# Reshaping an antibody interface on RaiA

An arginine projects from a helix of RaiA toward acidic side chains of the antibody studied here. The target is the ribosome-associated translation inhibitor RaiA from a Gemmatimonadota bacterium, possibly just one domain of it. All structures and outcomes are computational, with a prediction rather than an assay deciding each verdict.

Target: MKVEIVARHCELDDALREKAESIVDRWPRYDSSASHARLAFDVQGSSHTVDAQVWRDRHEPVAAKGEGGDFRAALDEVDERIRRILRKDKQKRSKHQTEPADFPG

Starting antibody Fv: VH: QVQLLESGAVLARPGTSVKISCKASGFNFTWWVMHWVKQRPGQGLEWIGGNDPEDGETMYDPKFQGRVTITADTSTSTVFMELSSLRSEDTAVYYCARSKNGGLGYWGQGTLVTVSS VL: DIQMTQSPSSLSASVGDRVTITCKASQDIENQLSWYQQKPEKAPKSLIYYSYYLEDGVPSRFSGSGSGTDYTLTISSLQPEDFATYYCLQYYGYPWTFGGGTKVEIK

In silico complex, binder last:
């Protein structure tokens, strides 16, 4: 899976970049159609954020945000959210989405 | 700089066991899945299995199930492969590899294991 | 197990030729396929991941394509350093499986 890392108003050390890459490398386990991702790191005061966008072949992109007191916490939160979205969508496809419109509106 | 340094060549007898190692450097060892790949002389590549050092999860090709054990020592950043009940068809080069982009992006130089009677 | 059928098993080509190597999977692998180059007595080198993304430092004459069960590695203009054996690997499902290899030889 291809990954692009963007830093806004901050600099990322090598260890944080490597952690981000290792996290993204595991995402296809939850949805093999995932082709590439962009992670945008930003700092606003003491609030650290990571915005993740994940593109998939034949499926709509997924996105999530993570926030924390440091970038590692923000990254771990976005990872948890992306994995949850990918797992849920994969389960629906495997079950042929017997109830695809459960939430109107 | 990512490096995977494998242990030296081994000469073994049929029916015995061999344990070979792959020492990793230049990256955070527990963050990446480690794999072993077999190549018999003049033949293609064959995946044996993998170990995720973060949680110790392992996966094996059923063809090796019960004869292979892949372990990791996080204190030395080393992954091991132990192969038991050796046969002549186990004569091969064994590569360790680290995951990258979903596939096998970094490779050791290989360990020759020769099984002869 | 997912079977990978790679063809041809060998081919002869000249410098400057366009070379095409194919892998067929026994089921849909959703582009979870990588391509490797191996020279004699050396470890494999990763060329392409996710069927069409080039690894860093791989020359642009290499390209990958395909979807579903059918995948292709193309070398647009063969260079002397490209004479090697090429393998595909599916990493969609366990056990991971390689294709049988394609030896590219000088004509």

Binder residues are marked HC (heavy chain) or LC (light chain), and unmarked residues belong to the target. Numbering is sequential along each chain, not an antibody scheme.

The arginine is R26, which pairs with HC D52 and HC E54. HC W31 and HC W32 lie along the same helix, while the LC meets K2, the S32–S35 stretch and D57. Each mutant is built on and compared with the incumbent, the best design so far.

## The LC near D57 and the HC periphery

LC Y50K replaces a CDR-L2 tyrosine that packs against A34, S35 and D57 and hydrogen-bonds to D57 and the S33 backbone. Predicted binding is stronger, and the mutant becomes the incumbent. The lysine forms a salt bridge with D57, reaches the S32 backbone and still rests on S35. Charge pairing probably outweighs the lost ring and the contacts that disappear elsewhere, including the bridge from LC D28 to R58.

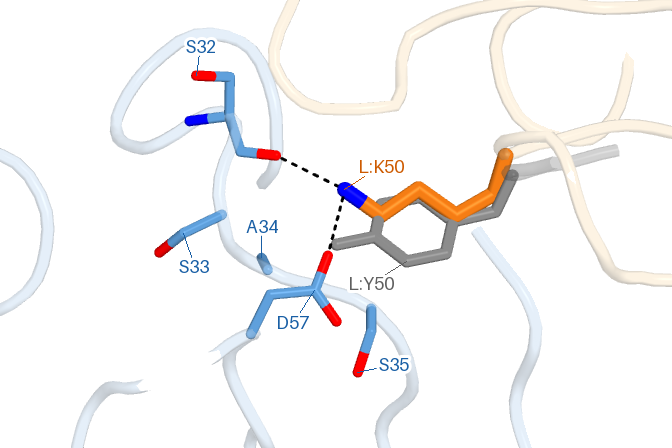
LC Y50K beside S32–S35 and D57, with the old side chain gray, the new one orange and target residues blue. Only one of the repeated predictions is pictured each time, with dashes for its possible hydrogen bonds; the text counts only contacts that most of the models share.

HC N28S/LC Y49S/LC Y92S alters an asparagine that hydrogen-bonds to and packs on E18, along with tyrosines lying against K2 and S32, respectively. The calculation disfavors this mutant. HC S28 keeps the hydrogen bonds without the packing, and neither LC serine holds a steady contact. Lost surface is a plausible cause, though no single replacement can be blamed.

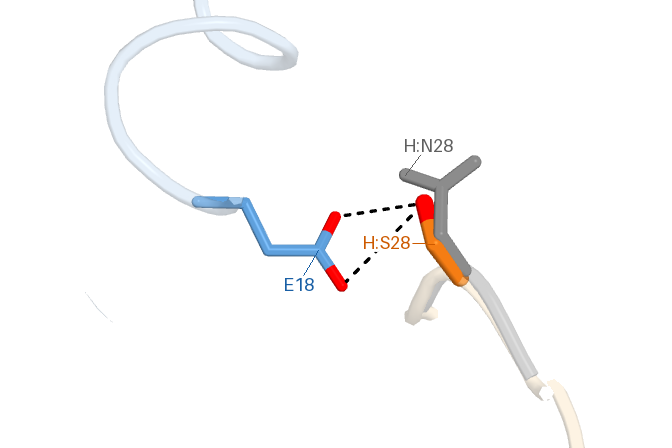
HC N28S next to E18.

HC T58I changes a CDR-H2 residue with no steady target contact. Predicted affinity is higher, so the replacement is carried forward. The isoleucine makes no steady contact either, leaving the gain unexplained by the interface.

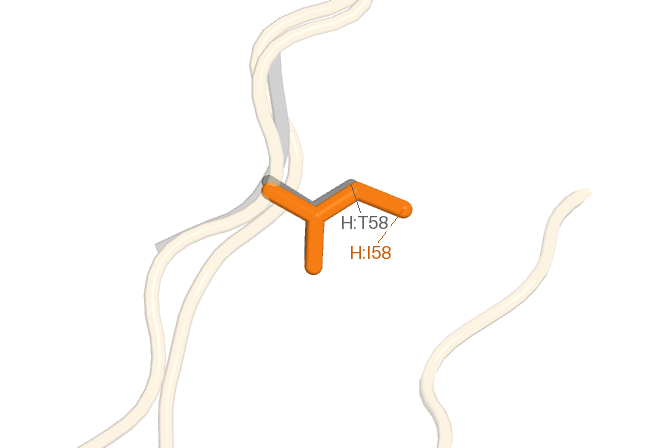
HC T58I, with no target residue close enough to be drawn.

## CDR-H3 and CDR-L3

HC G102Q adds a side chain where glycine only grazes M1 and D25. It is predicted to be tolerated without a clear gain, and the incumbent stays. Glutamine packs on M1 and P28 and hydrogen-bonds to D25, but HC N28 loses side-chain contact with E18 and LC Y53 leaves K2. The gains and losses may simply cancel.

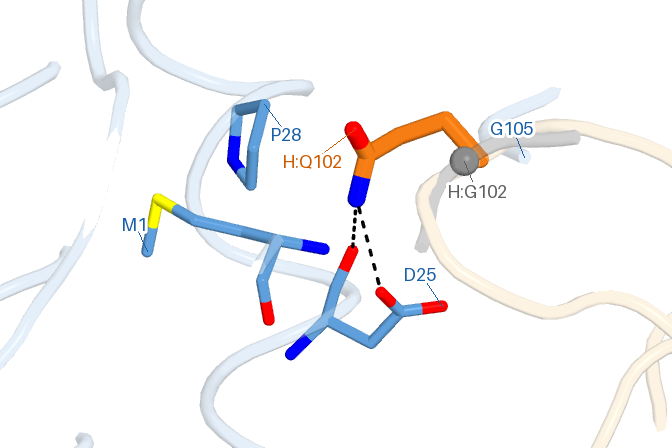
HC G102Q among M1, D25, P28 and G105.

HC G102R puts arginine in place of the same lightly contacting glycine. Here predicted binding is weaker. The arginine packs on P28 and R29, with a backbone hydrogen bond to D25 but no salt bridge, while LC Y53 loses K2 and H36. Since glutamine fits, the difficulty may be the extra length or a positive charge beside R29.

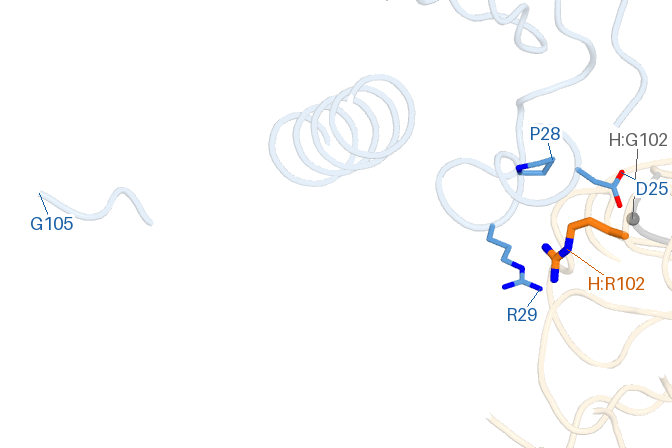
HC G102R near D25, P28, R29 and G105.

LC Y94L removes a CDR-L3 tyrosine that hydrogen-bonds to the backbone of G105, at the end of the target's tail. Predicted affinity is about the same, and the replacement is not kept. Leucine finds no steady partner, while LC E30 gains a salt bridge with K90. The tyrosine's bond appears dispensable.

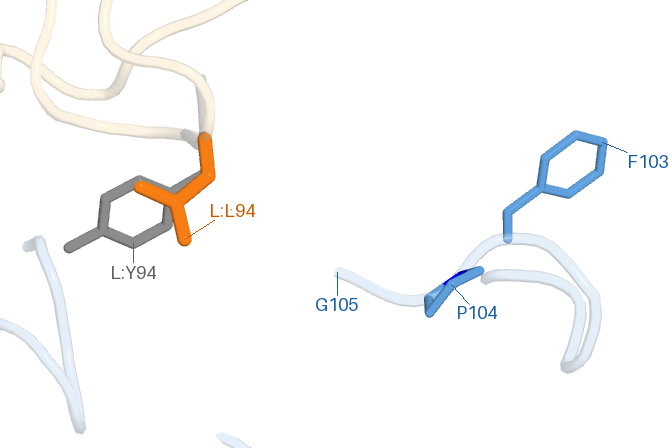
LC Y94L beside F103, P104 and G105.

## The R26 helix and the LC edge

HC D52Y/HC P53L/LC Y92H replaces the aspartate bridging R26 and R29, a proline just brushing R26, and a tyrosine in light contact with S32, P100 and A101. The set is predicted to diminish binding sharply. HC Y52 merely packs on R29, HC L53 has no steady contact, and LC H92 hydrogen-bonds to S32. HC E54 also loses its bridge to R83. Disrupted charge pairing is a likely cause despite new bridges nearby, although removing the proline could also reshape the loop.

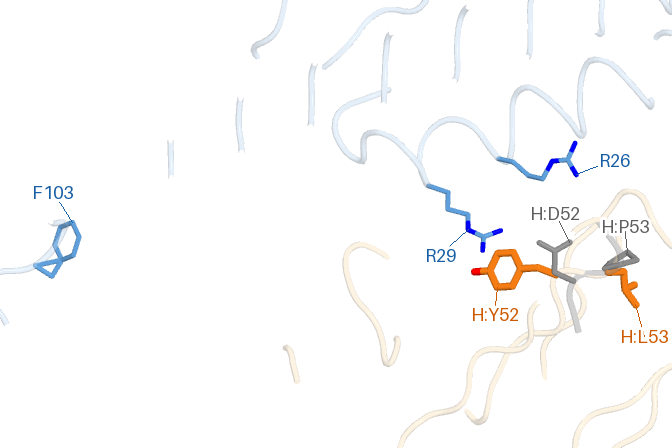
HC D52Y/HC P53L near R26, R29 and F103.

HC N101Q/LC K50Y/LC W96Q changes an asparagine bonded to the M1 backbone and D25, the lysine paired with D57, and a tryptophan resting on G105. Predicted affinity is lower. HC Q101 stays against M1 and D25, LC Y50 resumes its original contacts, and LC Q96 has no steady partner. Giving up the D57 salt bridge probably contributes, given the earlier comparison of lysine and tyrosine alone.

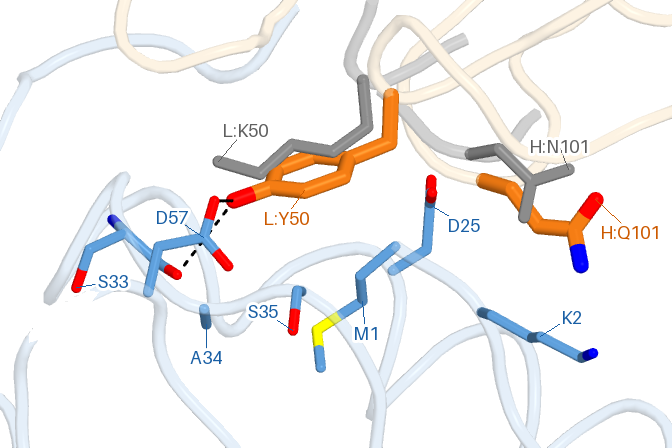
LC K50Y/HC N101Q with M1, K2, D25, S33–S35 and D57.

HC D52W/LC Y53N/LC Y92V alters the aspartate paired with R26 and R29, a tyrosine contacting K2, S35 and H36, and the tyrosine skimming S32 and the tail. The calculation strongly disfavors it. HC W52 packs on R29, LC N53 makes no steady contact, and LC V92 only grazes S32. HC D55 and HC E57 pick up R29, evidently without making up the loss. Both aromatic replacements of HC D52 thus accompany large predicted losses, which suggests that its charge or small size matters, though neither is tested alone.

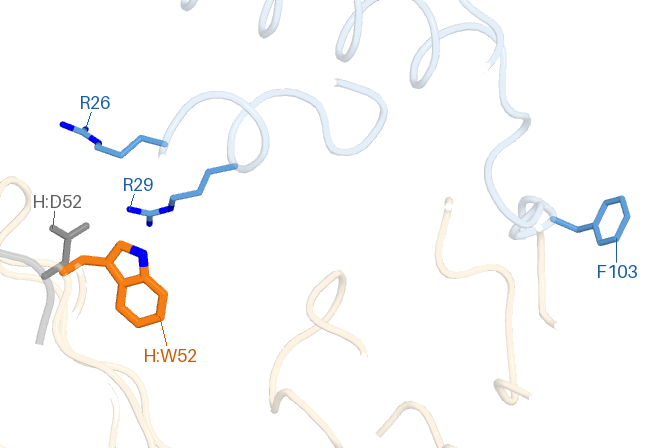
HC D52W facing R26, R29 and F103.

HC F27M/HC W31G/LC Y49A replaces a phenylalanine at the fringe of E18, a tryptophan covering A15, E18 and K19, and a framework tyrosine against K2. This is predicted to be severely damaging. No reliable pose emerges, so new contacts cannot be read. Stripping the tryptophan from the helix is a reasonable suspect, but all three aromatic rings go at once.

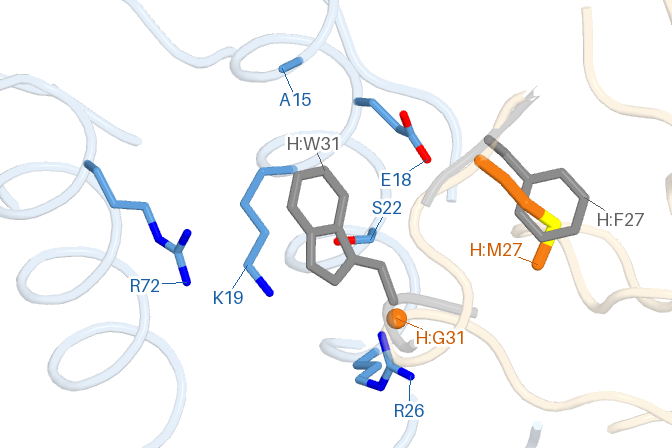
HC W31G/HC F27M laid onto the incumbent's pose, near A15, E18, K19, S22, R26 and R72.

LC K50Y/LC Y53D/LC Y92F changes the partner of D57, the tyrosine against K2, S35 and H36, and the tyrosine at the edge of S32. Predicted binding weakens. LC Y50 hydrogen-bonds to D57 without charge pairing, LC D53 hardly reaches K2 or S35, and LC F92 packs on S32. The missing salt bridge and reduced packing at LC 53 may both count.

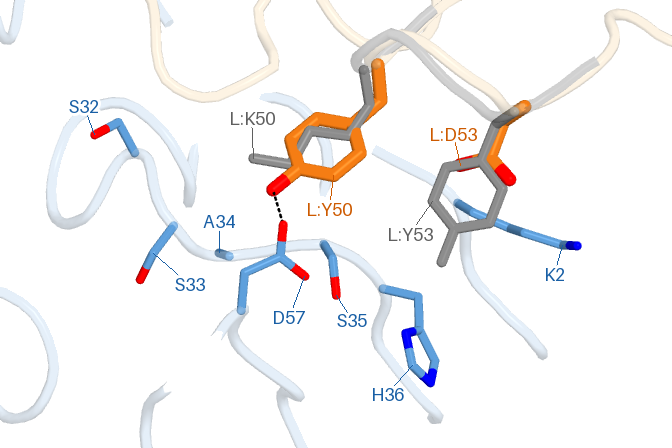
LC K50Y/LC Y53D beside K2, S32–H36 and D57.

LC Y92F alone removes the hydroxyl from the ring that skims S32, P100 and A101. The calculation is essentially indifferent, and the incumbent stands. Phenylalanine holds no steady contact. The hydroxyl seems unimportant in this setting, which points to the other replacements as the source of the previous mutant's loss.

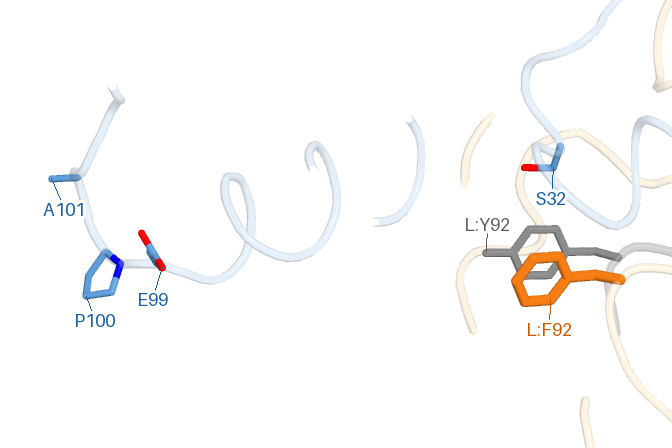
LC Y92F near S32, E99, P100 and A101.

## The target's termini and CDR-L2

HC N101I replaces the CDR-H3 asparagine whose side chain bonds to the M1 backbone and whose own backbone bonds to D25. Predicted affinity is much lower. The model cannot place the complex with confidence. Because the mutant carrying glutamine here keeps a pose, a branched, nonpolar side chain may be ill suited to this polar spot or to the loop's shape.

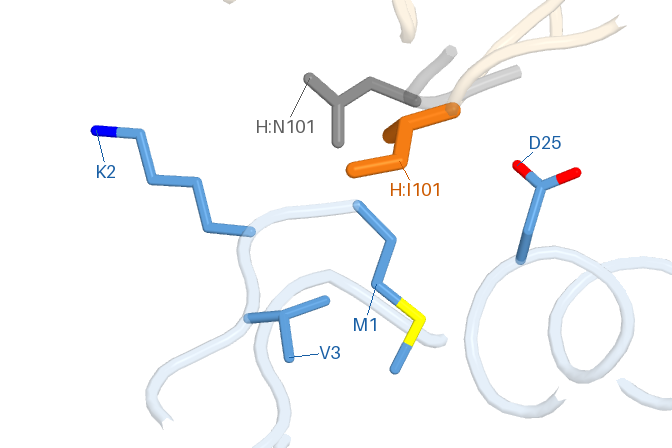
HC N101I with M1, K2, V3 and D25.

LC Y53M/LC Y94N/LC W96F changes the tyrosine on K2, S35 and H36, plus both CDR-L3 aromatics that contact G105. The combination is predicted to boost binding and becomes the incumbent. LC M53 keeps the packing on K2, LC N94 lightly brushes A101–F103, and LC F96 packs on F103. LC E30 also bridges to K90. The smaller side chains may give F103 room to settle in, but the credit belongs to the set.

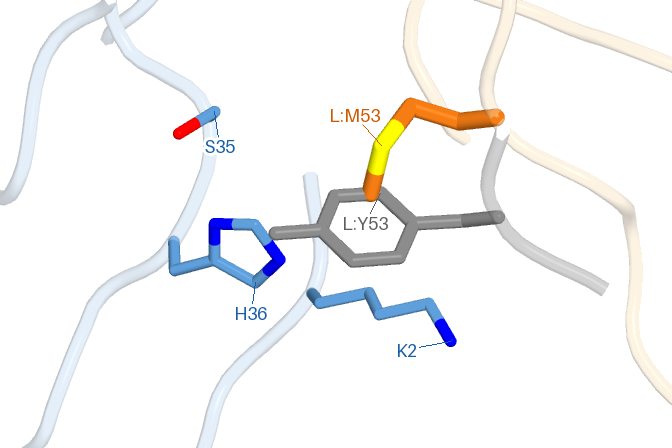
LC Y53M beside K2, S35 and H36.

HC S99N/LC Y49I/LC Y52N alters a serine against G105, a tyrosine now only grazing M1 and K2, and a tyrosine that packs on and hydrogen-bonds to D57. Predicted binding is far weaker. HC N99 adds a hydrogen bond to the G105 backbone, but neither new LC residue holds a steady contact, and HC N101 loses its bond to M1. The losses at D57 and M1 could both be responsible.

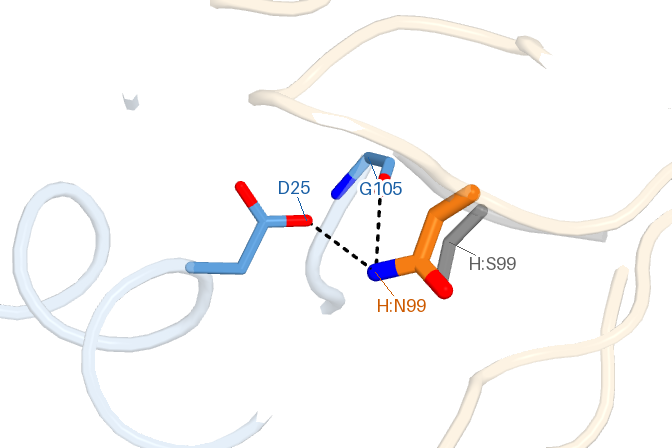
HC S99N near D25 and G105.

LC K50P replaces the lysine that contacts S32, S35 and D57. It is predicted to be highly damaging. Proline makes no steady target contact, and LC Y52 stops packing on D57. Unlike tyrosine, proline preserves none of the position's interactions, and it may also distort CDR-L2.

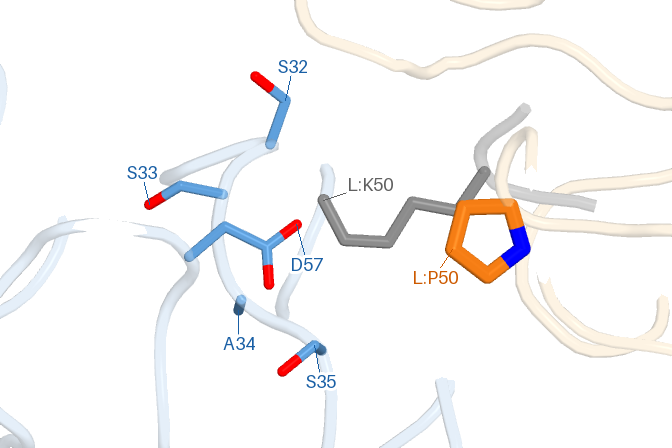
LC K50P beside S32–S35 and D57.

## What RaiA asks of a binder

The best design carries HC T58I and LC Y50K/LC Y53M/LC Y94N/LC W96F. Its predicted binding is much stronger than that of the starting antibody, and its interface is modelled with confidence.

Final Fv: VH: QVQLLESGAVLARPGTSVKISCKASGFNFTWWVMHWVKQRPGQGLEWIGGNDPEDGEIMYDPKFQGRVTITADTSTSTVFMELSSLRSEDTAVYYCARSKNGGLGYWGQGTLVTVSS VL: DIQMTQSPSSLSASVGDRVTITCKASQDIENQLSWYQQKPEKAPKSLIYKSYMLEDGVPSRFSGSGSGTDYTLTISSLQPEDFATYYCLQYYGNPFTFGGGTKVEIK

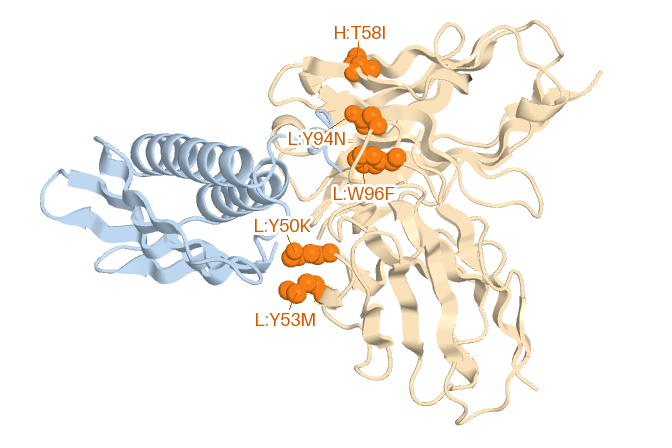
The whole final complex, with the target pale blue, the binder pale orange and side chains that differ from the start as orange spheres.

Along the helix, the predictions favor keeping HC W31 and HC W32 against the A15–D25 face, with acidic HC D52 and HC E54 meeting R26, R29 and R83. This advice rests on modelled contacts and combined replacements. Single replacements give firmer support to lysine at LC 50, opposite D57, and asparagine at HC 101, beside M1 and D25. Isoleucine at HC 58 is also favored, for no visible reason.

LC Y52 appears worth keeping against D57, and LC 53 seems to suit a side chain large enough to pack on K2. In the final model, F103 of the tail nestles among HC V33, HC W47, HC M59 and LC F96, suggesting a place for hydrophobic side chains.

The predictions argue against proline at LC 50, isoleucine at HC 101 and arginine at HC 102. Less directly, they disfavor bulky aromatics at HC 52 and the removal of several contacting rings at once.